Mutating a helical minibinder against a DUF5615 domain protein

A tyrosine on a helix, flanked by arginines and a methionine, is the landmark of this site on a DUF5615 domain-containing protein from Pyrodictiaceae.

Target sequence: MARCLWLDGSLLKACRVLRARLEPLGVRVVCRSGLPDRAIDYMASRAGCAVATTDQRIVRATMQACWAKIPQGYAERKSARDLATHILKQLRRQCSWGR

Starting binder, 81 residues: NNEDEKSDLLFIIRLLIALLQEDMSKSSKKDSKEVKKLLKQVKKFSKEMKKNGDKMSQAELEKILQALIKIFDEFLKIEAQ

Predicted complex (target, then binder):
């Protein structure tokens, strides 16, 4: 299991909920916007973080960390709680979280 | 909020310190000197954040983030050599 989760700026609505669910389990949640994808990828890969993003243009094969893609419509229309649940689902599917 | 931003920034600083320290232990003497200079800069930001971070504006925290990104970019240039 990854020891941390890095949230893209478009997903920050779910930050508080994800921290509440994950930090008691020892999983760090980074909720910071403004870093370029290259910096996030390098740091996340070294720290054992998965990255959640709404950017569908990310080419996962070129990334060092595992980047889970979240549909932008979900990020915009869902409650923070429902979005957090969906992010965790996609991390399990796309990055084998929970194995 | 400002406390969450400080906490995330300190985490990023810790990661960057760890990356630079690991690189120094593996690098040639010349490259190690350049990386040590970057490490000193990151440690200075770490100390300033711990001492004054609660009093920093969002603009000041953003300046630190931009400086860290610049340090990271310089580190990658050293690695590419």

That tyrosine, the target's Y42, lay against binder residues L19, F72, F75 and L76. The binder's first helix also crossed the target's strand residues W6, R28 and V30, while its third helix covered the target loop at L35 and P36. All structures and binding effects here were computed, and only experiments could confirm them. Each mutant was made from, and compared with, the working design, meaning the best binder so far.

1. The first mutation was E to V at position 5, in the first helix, where the glutamate formed a salt bridge with target R32. Predicted binding was essentially unchanged, and the starting design stayed. V5 and binder D8 packed against R32, while binder E62 lost its bridge to it. Packing may have compensated for the lost charge pairs.

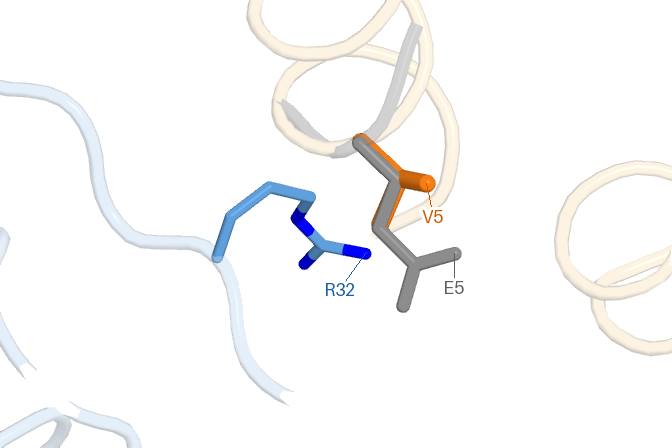
E to V at position 5 beside target R32, with the old side chain gray, the new one orange and the target blue. Dashes in these pictures mark polar contacts in a single prediction; the text follows the consensus of the predictions, so the two can differ.

2. Binder S7 made hydrogen bonds to target R28, one involving backbone. Changing S to A at position 7 was predicted to weaken binding, and was dropped. The mutant could not be placed reliably on the target. Alanine lacks a hydroxyl, which may have helped position this early design.

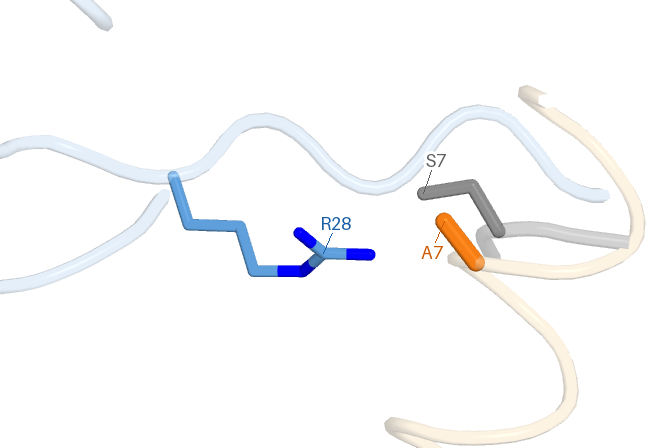
S to A at position 7, with target R28.

3. This mutant combined L to P at position 65 with F to Y at position 72, both in the third helix. L65 had touched target R32 and L35, and F72 had touched A39, Y42 and M43. The pair was predicted to weaken binding and was discarded, with no dependable binding arrangement. Proline could have disrupted the helix, or the added hydroxyl could have suited its greasy surroundings poorly.

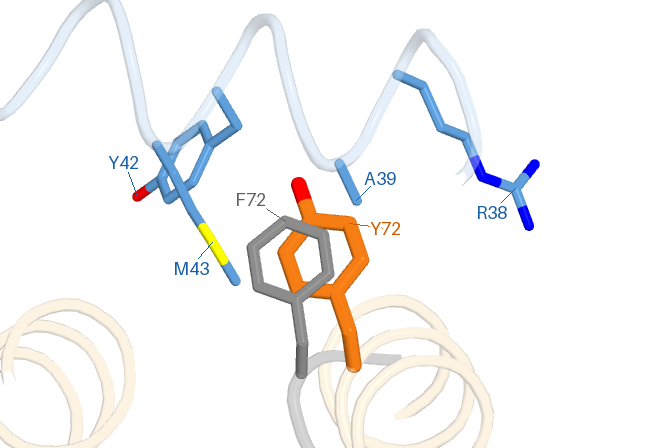
F to Y at position 72, with target R38, A39, Y42 and M43.

4. Two aspartates were lengthened, D to E at positions 4 and 8. Both had paired with target R19, and D8 also bridged to R28, packed on V30 and C31, and hydrogen-bonded to the C31 backbone. Binding was predicted to weaken, so neither was kept. The mutant's position was uncertain. Since charge was preserved, side-chain length probably mattered at one or both sites.

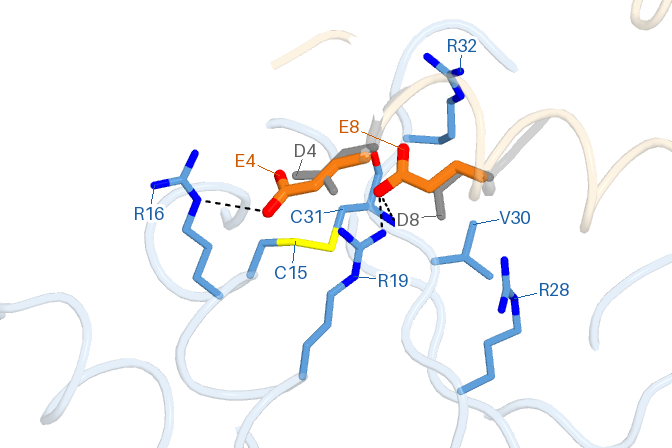
D to E at positions 4 and 8, with target residues including R19, R28, C31 and R32.

5. Binder F11 rested on the target's strand residues R28 and V30. The mutation F to V at position 11 was predicted to weaken binding and was rejected. No clear binding mode emerged; valine may be too short to cover this surface.

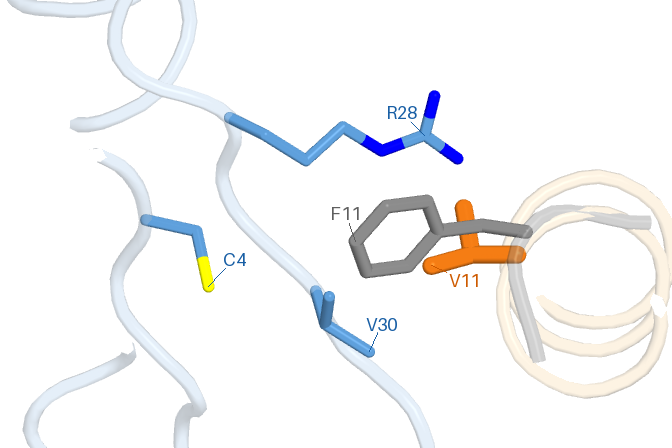
F to V at position 11, overlaid on the earlier design's pose, with target C4, R28 and V30.

6. Next came F to L at position 11, replacing the same ring over target R28 and V30. This too was predicted to weaken binding, so phenylalanine stayed. Placement was again unreliable, suggesting that a hydrophobic side chain needed more size or flatness here.

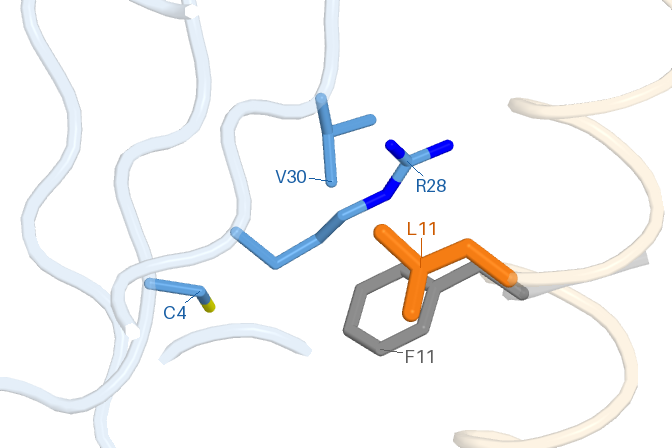
F to L at position 11, with target C4, R28 and V30.

7. F to W at position 11 was paired with D to E at position 54. F11 had touched target R28 and V30, while D54, in the second helix, had no stable contact. The mutant was predicted to strengthen binding and became the working design. W11 kept both partners and reached target W6 and A47, while binder L15 gained M43 and L65 gained G34. With E54 still out of contact, the broader ring was the likelier cause, though it was not tested alone.

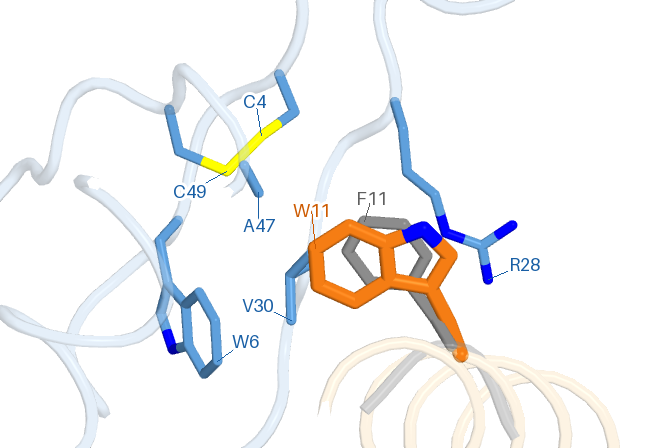
F to W at position 11, with target residues including W6, R28, V30 and A47.

8. The next mutant carried D to Q at position 8 and L to M at position 19. D8 had engaged target R19, R28, V30 and C31, and binder L19 had leaned on Y42 and R46. Together they were predicted to weaken binding sharply, and both were dropped. No trustworthy complex resulted. Losing a negative charge between two arginines is a plausible explanation, but the methionine may have contributed.

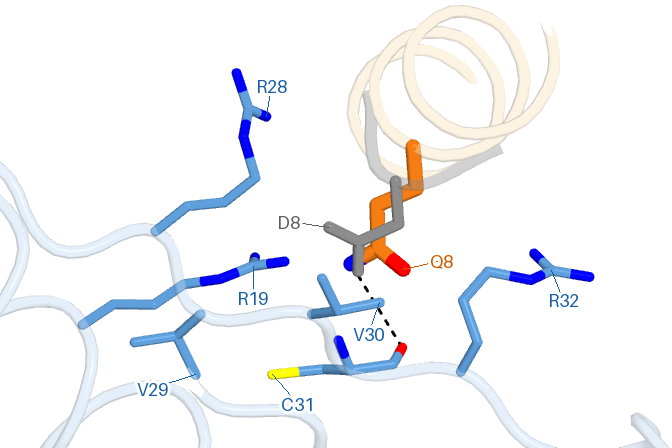
D to Q at position 8, with target residues including R19, R28, V30 and C31.

9. Three mutations came together: N to S at position 1, K to A at position 44 and L to M at position 76. N1 had only grazed target R16, K44 had no lasting contact, and L76 had packed on R38 and Y42. The combination was predicted to strengthen binding greatly, and all three were carried forward. M76 retained Y42, binder F72 picked up R38, and S1 and A44 made no steady contact. So modest a rearrangement did not explain the size of the gain.

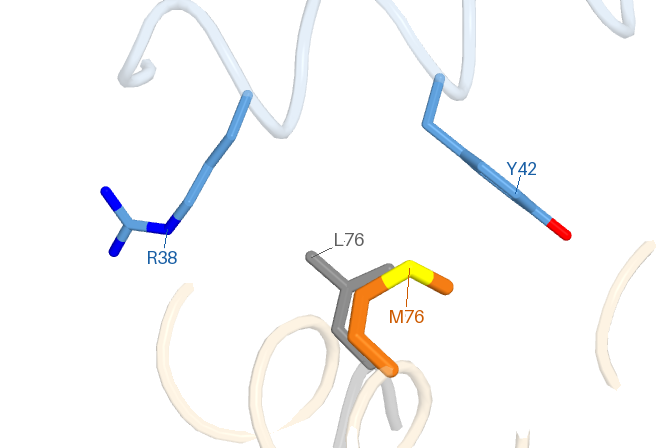
L to M at position 76, with target R38 and Y42.

10. This mutant joined D to P at position 4, L to F at position 19 and F to L at position 72. D4 had paired with target R19, binder L19 had touched Y42 and R46, and F72 had spanned R38, A39, Y42 and M43. It was predicted to weaken binding and was set aside. P4 lost its partner and L72 lost R38, although F19 added M43 and binder E79 reached Y42 and R46. The losses apparently outweighed the additions.

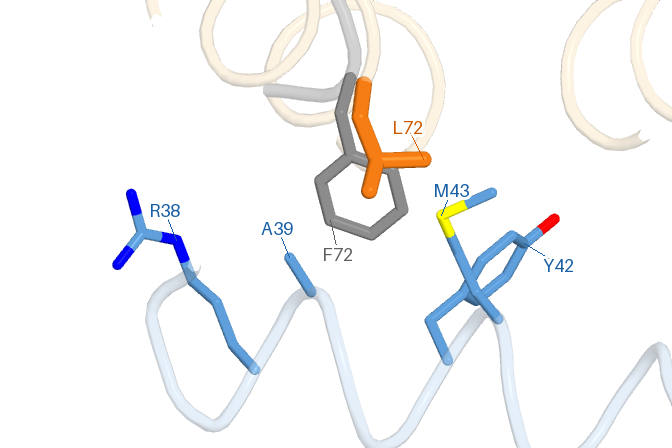
F to L at position 72, with target R38, A39, Y42 and M43.

11. Binder S28 sat in a loop with no stable target contact. S to K at position 28 was predicted to strengthen binding, giving a new working design. The lysine made no steady contact either, but binder L16 now packed on target Y42 and M43, and L19 gained a backbone hydrogen bond with Y42. Meanwhile D8 lost its bridge to target R28 and its packing on C31, and L65 left G34. The effect was presumably indirect, perhaps a shift in how the first helix sat.

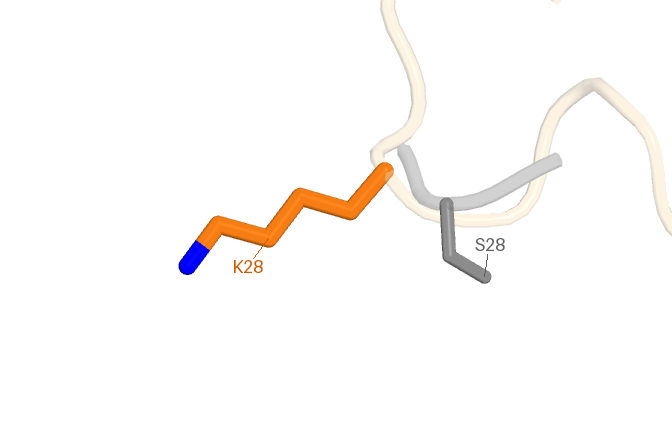
S to K at position 28, with the old binder overlaid on the new pose and no target residue near enough to draw.

12. Q to R at position 66 altered a third-helix residue with no regular target partner. Binding was predicted to stay about the same, and the glutamine remained. The arginine found no partner either, which probably explained the tolerance.

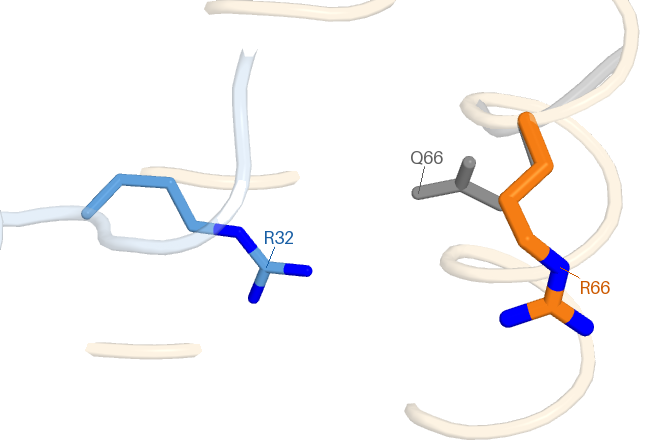
Q to R at position 66, with target R32.

13. F to Y at position 45 and E to L at position 48 changed second-helix residues that lay clear of the target. The pair made little difference to predicted binding and was not adopted. Both replacements also stayed outside the interface.

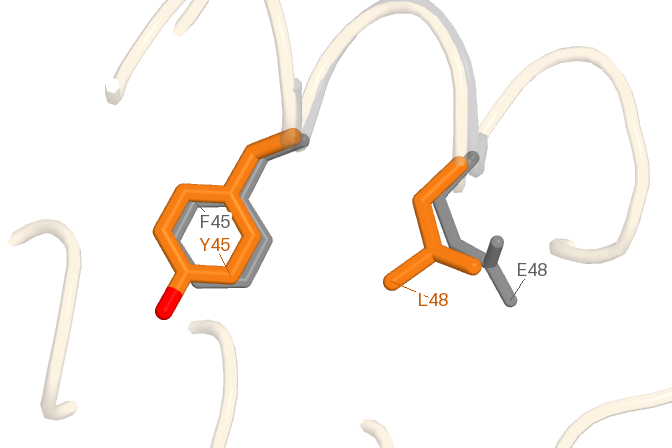
F to Y at position 45 and E to L at position 48, with no target residue near enough to draw.

14. D to Y at position 8 accompanied W to V at position 11. D8 had held target R19 and the C31 backbone, while W11 had covered W6, R28, V30 and A47. The mutant was predicted to weaken binding severely and was discarded. It had no reliable placement, plausibly because a charge pair and a broad packing surface disappeared together.

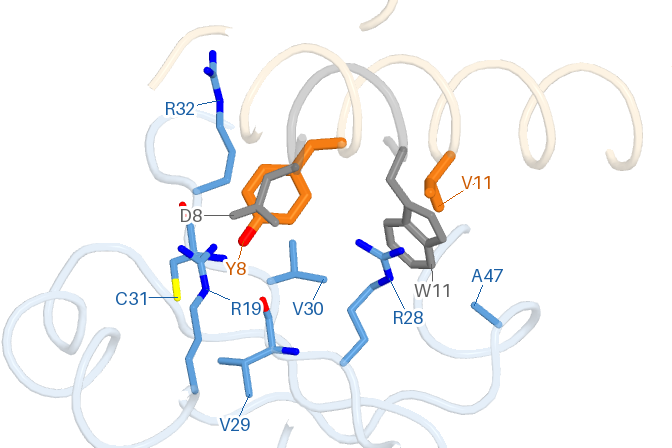
D to Y at position 8 and W to V at position 11, overlaid on the earlier design's pose, with target residues including R19, R28, V30 and A47.

15. The third helix received L to K at position 65, I to V at position 69 and M to W at position 76. L65 had touched target L35, I69 had touched L35 and P36, and M76 had touched Y42. These were predicted to weaken binding greatly, and none was kept. K65 turned to target S33 and the R32 backbone, V69 retained only P36, and W76 packed on R38 and Y42. Binder S7 regained its hydrogen bonds to target R28, but L16 left Y42. Uncovering L35 and loosening the first helix from Y42 may both have been costly.

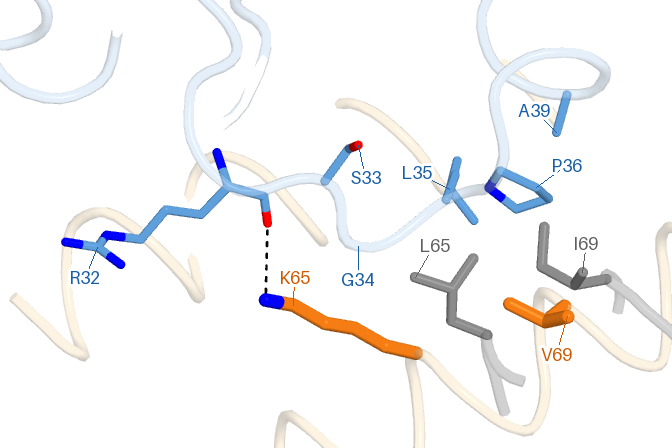
L to K at position 65 and I to V at position 69, with target residues including R32, S33, L35 and P36.

16. L to Y at position 15 came with I to E at position 69. L15 had packed on target M43, and I69 on L35 and P36. Binding was predicted to weaken, leaving the working design in place. Y15 added packing and hydrogen bonds to the backbone at target R46 and A47, but binder W11 lost W6 and D23 lost its packing on Y42. E69 still lay on L35 and P36, where a charge was probably unwelcome; the tyrosine may also have displaced its neighbours.

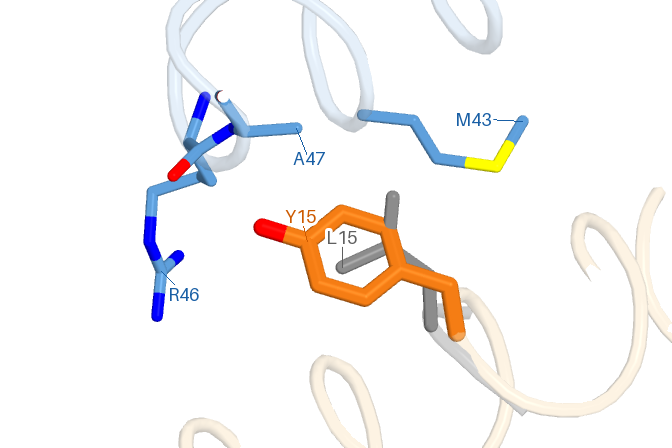
L to Y at position 15, with target M43, R46 and A47.

17. W to Q at position 11 replaced the ring covering target W6, R28, V30 and A47. Alone, it was predicted to weaken binding sharply, and it was rejected. Q11 held no steady contact, binder D8 lost its hydrogen bond to target C31, and D4 stopped packing on R19. The tryptophan thus seemed to steady the nearby interface too.

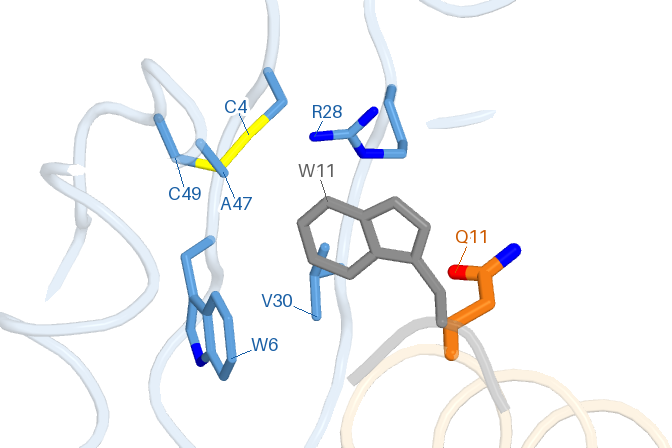
W to Q at position 11, with target residues including W6, R28, V30 and A47.

18. Binder E22 formed a salt bridge with target R46. E to H at position 22 left predicted binding roughly level and was not retained. The histidine had no stable partner, but a new bridge between binder D73 and target R38 may have compensated.

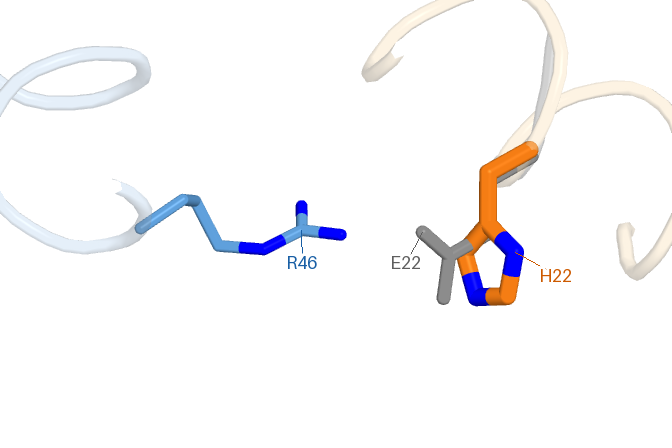
E to H at position 22, with target R46.

19. This mutant combined L to V at position 19, Q to K at position 66 and E to K at position 74. Binder L19 had touched target Y42, M43 and R46; the other two had no steady contacts. No appreciable change in binding was predicted, so the working design stood. V19 kept R46 and Y42, including the backbone hydrogen bond, but lost M43, and binder I69 left L35. Neither lysine engaged the target, and the remaining packing apparently sufficed.

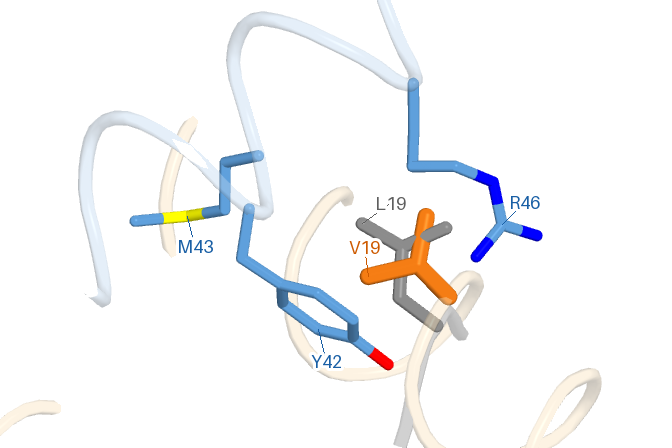
L to V at position 19, with target Y42, M43 and R46.

The best design overall was mutant 11, predicted to bind far more strongly than the start and modelled with a confident interface. It carried S1, W11, K28, A44, E54 and M76.

Final binder: SNEDEKSDLLWIIRLLIALLQEDMSKSKKKDSKEVKKLLKQVKAFSKEMKKNGEKMSQAELEKILQALIKIFDEFMKIEAQ

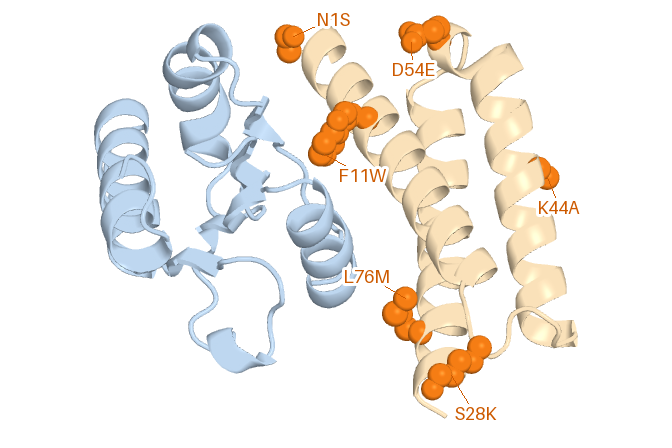
The final complex, with the target pale blue, the binder pale orange and side chains differing from the start as orange spheres.

The predictions favored a large aromatic at binder position 11, preferably tryptophan, over target W6, R28, V30 and A47. They favored aspartates at binder positions 4 and 8 facing target R19, although these were only changed alongside other mutations. Hydrophobic side chains carried the rest: binder I12 and L15 on target M43, binder L16, L19, L20, F72 and M76 around Y42, and binder L65 and I69 on the L35 and P36 loop. Binder E22, D23 and E62 paired with target R46 or R32, though the bridge from E22 appeared dispensable.

The predictions argued against smaller or polar residues at position 11. Less certainly, since these came in combinations, they disfavored replacing D8, putting proline in the contact helices, and placing charges at positions 65 and 69. Positions outside the interface were often neutral, but K28 showed that they could also improve predicted binding.